Scientist: What is the target, and where does the binder sit?

Colleague: It is a methyltransferase type 12 domain-containing protein from Beauveria. The site is mostly helical, with nearby loops and strands, and the binder is a 65-residue minibinder. The structures and binding outcomes here all come from computation, not experiment.

Scientist: The target sequence is MGARHLDIGVGSGNYPSKALAAGVDCKEITIVDLNTNSLAATEKRIIDSSNAVRITTVVADAAEHLPLPGSARFDSISMFYLLHCVPGPQERKVKAFDVVRDLLAPGGVLVGSTILGREQPMNWIAAKLMSIYNNSGTFDNWNDRRHVFEEALRKNFEEVSVRLVGRVMLFTARKPRSLESDAGTRVQPEI

The starting binder is MLTKEDFEEIIDILSKYEPISEKDAEDILNNGELDEEVLEEMLVIAGSPDEDFKKEVKEKFLKKQ

The predicted pose of the binder on its target:
Amino acid sequence: MGARHLDIGVGSGNYPSKALAAGVDCKEITIVDLNTNSLAATEKRIIDSSNAVRITTVVADAAEHLPLPGSARFDSISMFYLLHCVPGPQERKVKAFDVVRDLLAPGGVLVGSTILGREQPMNWIAAKLMSIYNNSGTFDNWNDRRHVFEEALRKNFEEVSVRLVGRVMLFTARKPRSLESDAGTRVQPEI
Amino acid sequence: MLTKEDFEEIIDILSKYEPISEKDAEDILNNGELDEEVLEEMLVIAGSPDEDFKKEVKEKFLKKQ
């Protein structure tokens, strides 16, 4: 966790509170979730863990757009156990990598994890729980494939590491690529 | 060693965080072997969205033997 951190999909706030309790030198944390109760609980846990960190809360869907200044940059971005909960086809989910590419400082790091879908081997209890959570709408990940996420990461970042632990895909990414406005990219119509 | 009654309680704990139908609870309790590997998989899949579930189960069943 760097000096300026973005945590996307905060859940119960466990990641940032544990990192701050461990004494990480973080000055600013921005937390993003659609669930305002999750954001409020996370903010409270961060305040209880550190009295020196600045907290910004954002209600947003990271697969679409984050309402942050165009100049906002983060030294680290976390995306733990988010993508399997994002509704819609996997092509919508990977747009989150486009969003965070633009928010990651040149020397920064993106870290995250997700639970992959039916292409991964499952024992009987994993299949049952996946069914329960997909039927309830907590997950929407039956069709989430490793290579689609990995290709989208490599499209947006120069350095990507992917590791599987069972059906959990762990990833890190560094060196965000420039926007499509680089030389040789189609120019947006101004007129 | 975890018993079927322990798994009944684990599922009751999970139901605080996610709705689980009576049919789904029965399927889990009766449809396969219940052991520590099953618990570990429940902690991975259910604990990723429900960290409080993971914490509660670990405190009750893995910490105080």

Each step is compared with the parent, the best design so far. What does the swap Val38Glu do, in the binder's third helix?

Colleague: Predicted binding is about the same, so the parent stays. Val38 rests against the target's Trp124 and Ile125. Glutamate leaves Ile125, reaches Asn123 and hydrogen-bonds to Trp124, so a polar gain may offset a nonpolar loss.

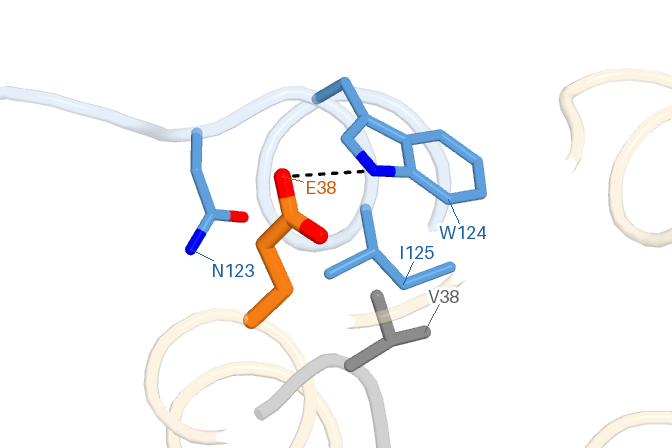
Val38Glu near the target's Asn123, Trp124 and Ile125, with the old side chain gray, the new one orange and target residues blue. Throughout, dashed lines are the polar contacts of just the one model drawn; the text counts only contacts that most of the models share.

Scientist: And Gly32Arg, in a binder loop?

Colleague: The modelled interaction hardly changes, and the swap is dropped. Glycine only grazes the target's Trp124, and arginine finds no lasting partner for its charge.

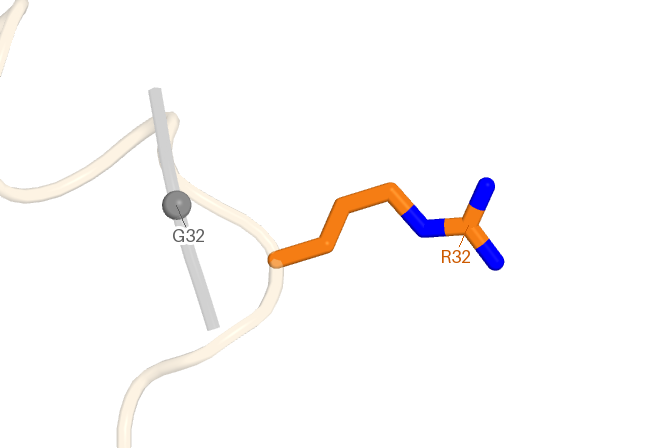
Gly32Arg, with the old binder overlaid on the new pose and no target residue near enough to draw.

Scientist: What about Asp27Val with Glu41Lys?

Colleague: The pair is computed to be strongly unfavorable, and the variant cannot be placed reliably. In the parent, Asp27 in the second helix forms a salt bridge with the target's Lys128, and Glu41 in the third forms one with Arg167. Valine cannot pair with a charge, and lysine could repel arginine, but the two effects can't be separated.

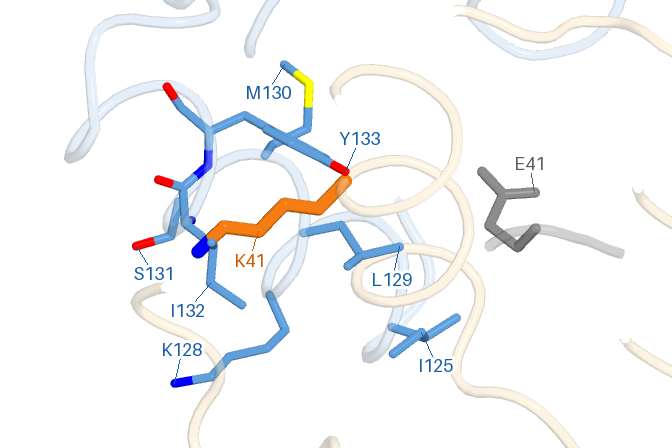
Glu41Lys, overlaid on the parent's pose, with target residues including Ile125, Lys128 and Leu129.

Scientist: Next, Leu14Asn with Ile45Val?

Colleague: Predicted binding is much weaker, again with no trustworthy pose. Leu14, in the first helix, just brushes the target's Tyr133, while Ile45 in the third nestles among Ala126, Leu129, Tyr133 and Phe139. Valine may underfill that hydrophobic patch, or asparagine may disturb the binder's fold.

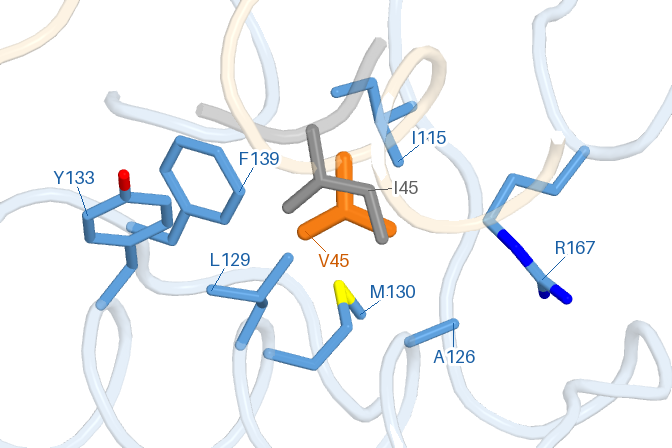
Ile45Val amid target residues including Ala126, Leu129, Tyr133 and Phe139.

Scientist: How does Glu41Val fare alone?

Colleague: The modelled interaction gets far weaker, and the placement is uncertain. Glu41 lies against the target's Ile125 while pairing with Arg167. Neither valine nor the earlier lysine can make that salt bridge, which suggests the negative charge matters. The starting design remains the parent.

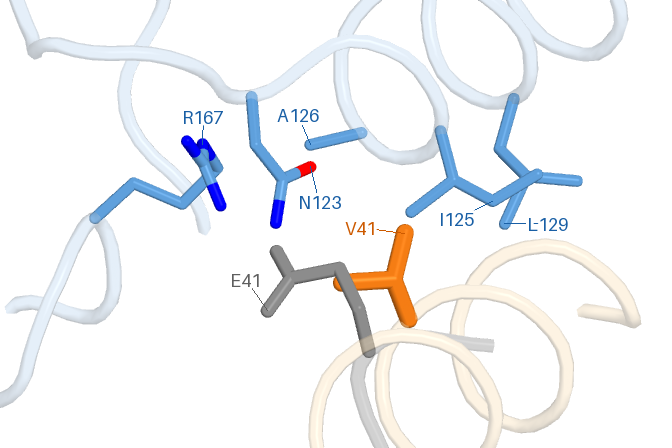
Glu41Val, overlaid on the parent's pose, near the target's Asn123, Ile125 and Arg167.

Scientist: What happens with Asn31Gln and Pro49Ile?

Colleague: Predicted binding is much stronger, and this becomes the parent. Loop residue Asn31 has no steady partner, but the longer glutamine reaches the target's Trp124. Ile49, at the end of the third helix, keeps proline's contacts with Thr138 and Phe139 and adds Tyr133. The binder's Asp50 also gains a hydrogen bond to Ser12. Fuller coverage of the aromatic rings is a plausible cause, though neither swap can be credited alone.

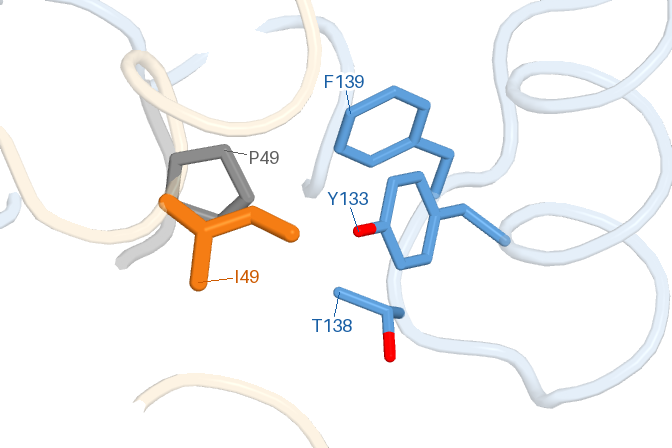
Pro49Ile beside the target's Tyr133, Thr138 and Phe139.

Scientist: On that parent, what about Glu33Trp with Asp52Gln?

Colleague: The modelled interaction gets weaker, so both are dropped. Loop residue Glu33 hardly meets the target's Trp124, and tryptophan hydrogen-bonds to it through backbone, which needs no large ring. In the fourth helix, Gln52 reduces aspartate's salt bridge with Arg45 to a hydrogen bond. That lost charge pairing may be the cost, but the swaps come together.

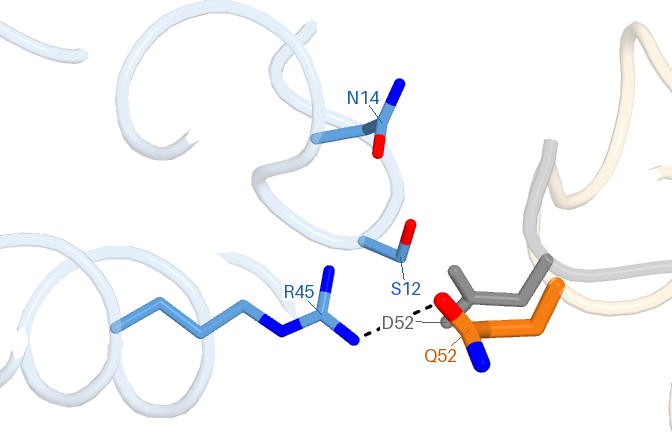
Asp52Gln with the target's Ser12, Asn14 and Arg45.

Scientist: And Val38Glu on this parent?

Colleague: Here it is computed to be unfavorable and isn't kept. Glutamate again trades the target's Ile125 for Asn123 and a hydrogen bond to Trp124. Farther away, the binder's Glu18 shifts its hydrogen bond from Thr138 to Tyr133, and Asp24 loses its salt bridge with Lys128. The local gain may come at the expense of the wider fit.

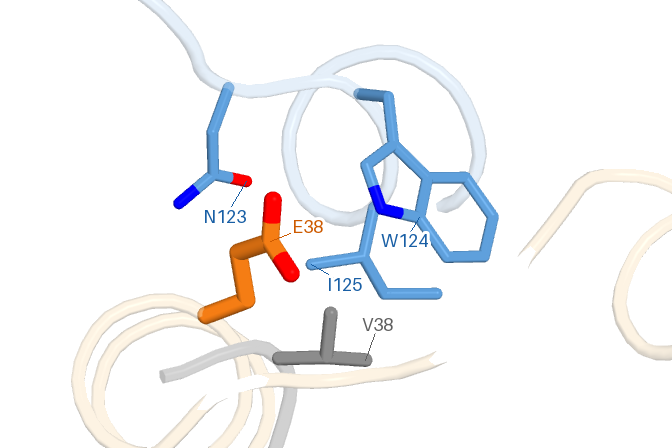
Val38Glu next to the target's Asn123, Trp124 and Ile125.

Scientist: What does Lys55Ile do, in the fourth helix?

Colleague: It makes the modelled interaction stronger and joins the parent. Lys55 has no stable target contact, and isoleucine only skims Asn14 and Lys18, but the binder's Asp52 gains a hydrogen bond to Asn14. Removing a positive charge near the target's Lys18 may let this helix settle closer.

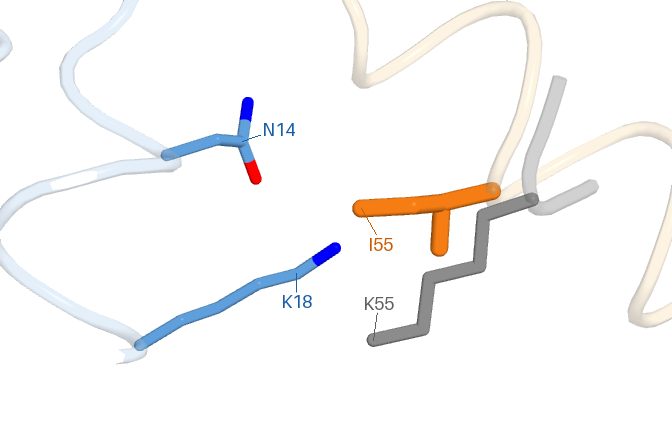
Lys55Ile near the target's Asn14 and Lys18.

Scientist: Then Leu34Ile together with Val38Glu?

Colleague: Predicted binding is weaker, so the parent stands. Loop residue 34 keeps the target's Trp124 and adds Ile125. Glu38 touches Asn123 and hydrogen-bonds to Trp124, but gives up valine's nonpolar contacts. The binder's Glu18 and Asp24 again lose their bonds to Thr138 and Lys128, which may outweigh the additions.

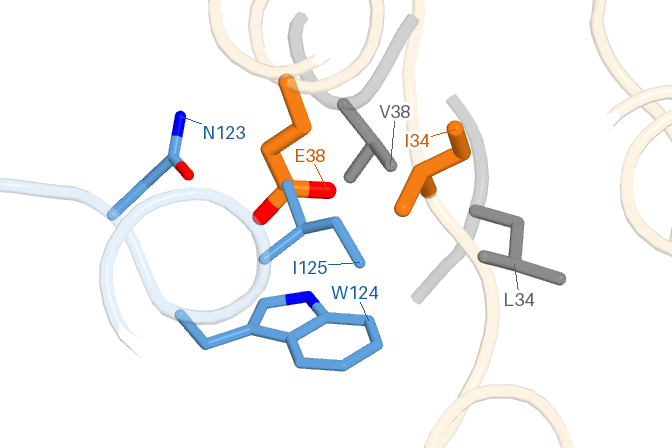
Leu34Ile and Val38Glu with the target's Asn123, Trp124 and Ile125.

Scientist: What about Val44Ala, in the third helix?

Colleague: That is computed to be highly unfavorable and is dropped. Valine makes only glancing contact with the target's Ile115 and Val168, and alanine loses it. The binder's Glu41 also loses its salt bridge with Arg167. Valine may act as a spacer that holds the helix in position, so a light contact need not be dispensable.

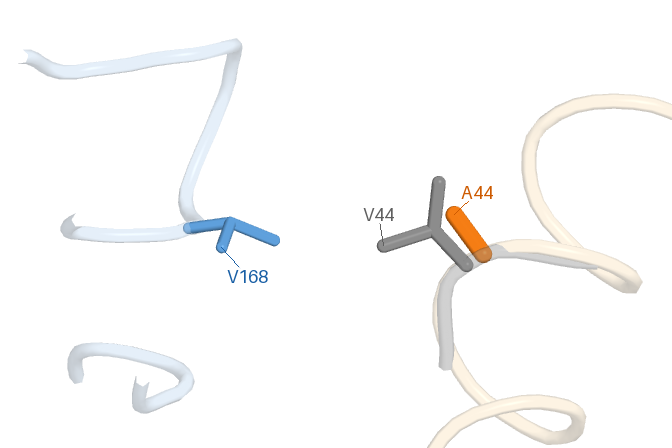
Val44Ala near the target's Val168.

Scientist: And Asp35Thr, in the loop before that helix?

Colleague: Predicted binding is essentially unchanged, and the parent stays. Neither side chain engages the target consistently, so this charge seems to matter little.

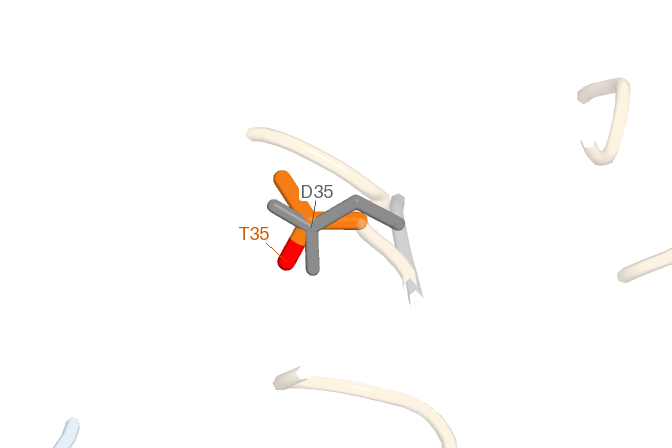
Asp35Thr, with no target residue close enough to show.

Scientist: What does Leu34Ile do by itself?

Colleague: The modelled interaction gets weaker, so leucine stays. Leucine lies against the target's Trp124, whereas isoleucine here holds no steady contact, and the Glu18 and Asp24 bonds to Thr138 and Lys128 go. They also go in the earlier pair, where Ile34 does touch the target, so branching near the backbone may shift how the binder sits.

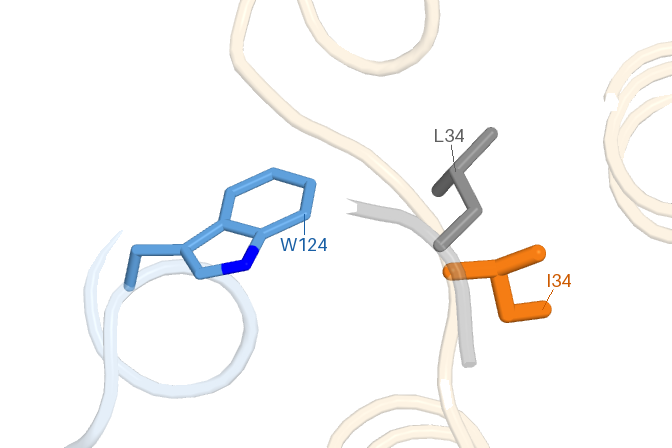
Leu34Ile beside the target's Trp124.

Scientist: And Val38Glu alone, now that the parent carries Ile55?

Colleague: Predicted binding is far weaker, and valine stays. Glutamate keeps the target's Trp124 and Ile125 while adding Asn123 and the hydrogen bond to Trp124, so local contacts don't explain the drop. Elsewhere, the binder's Glu18 loses its bond to Thr138, and both Asp24 and Asp27 lose interactions with Lys128.

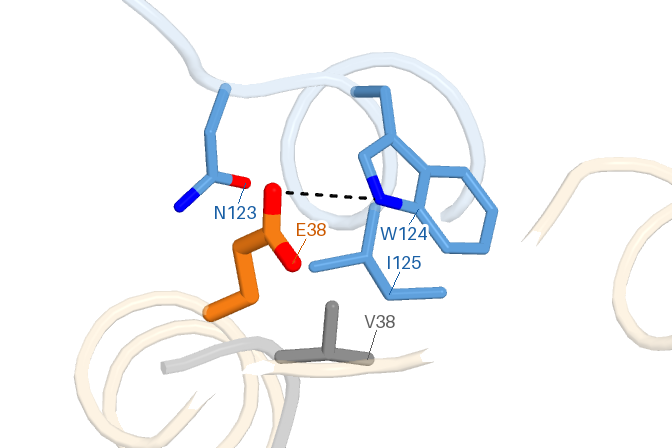
Val38Glu among the target's Asn123, Trp124 and Ile125.

Scientist: What about Asn30Asp with Val38Glu?

Colleague: Together they are computed to be very unfavorable, and neither is kept. Position 30, in the second helix, has no regular target contact with either side chain. Glu38 makes the same contacts as in the previous step, and the binder's Glu18 again loses its bond to Thr138. Val38Glu alone gives a large predicted drop, so Asp30 need not be responsible.

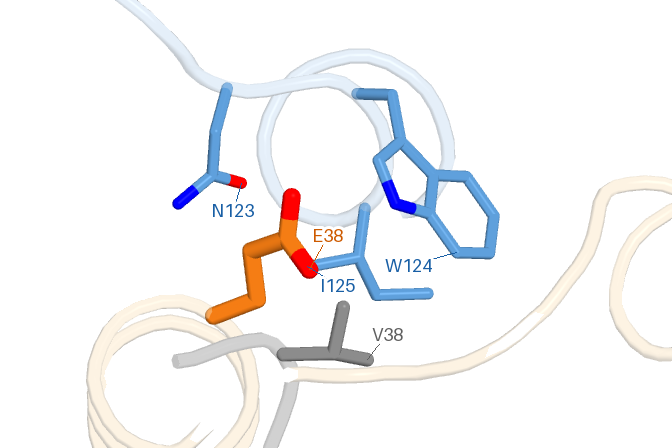
Val38Glu, from the variant with Asn30Asp, by the target's Asn123, Trp124 and Ile125.

Scientist: Which design comes out best overall?

Colleague: The one carrying Asn31Gln, Pro49Ile and Lys55Ile. Its predicted binding is much stronger than the starting design's, and its interface is modelled with confidence.

Its sequence is MLTKEDFEEIIDILSKYEPISEKDAEDILNQGELDEEVLEEMLVIAGSIDEDFKIEVKEKFLKKQ

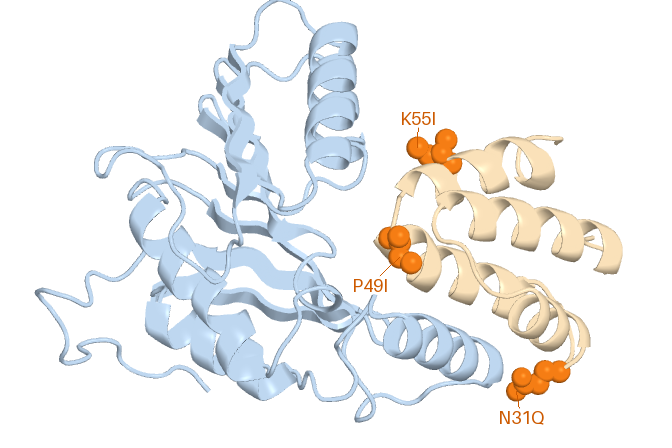
The final complex, with the target pale blue, the binder pale orange and the changed side chains as orange spheres.

Scientist: So what does this target want from a binder?

Colleague: The predictions favor a nonpolar center. The binder's Leu34 and Val38 cover the target's Trp124, with Gln31 alongside. Ile28, Val38 and Met42 meet Ile125, while Ile45 and Ile49 cover Tyr133 and Phe139, and Val44 appears to need its bulk.

Around that center, they favor acidic side chains facing the target's basic ones: Asp24 and Asp27 with Lys128, Glu41 with Arg167, Glu51 with Lys18, and Asp52 with Arg45. Of these, only Glu41 is tested alone. They also favor keeping Glu18's hydrogen bond to Thr138, and isoleucine over lysine at binder position 55.

They argue against removing the charge at 41, shrinking 44, or putting isoleucine at 34. Glutamate at 38 is neutral at best and is computed to be unfavorable on the improved parents, despite its extra hydrogen bond, so a new contact is best judged by what happens across the whole interface.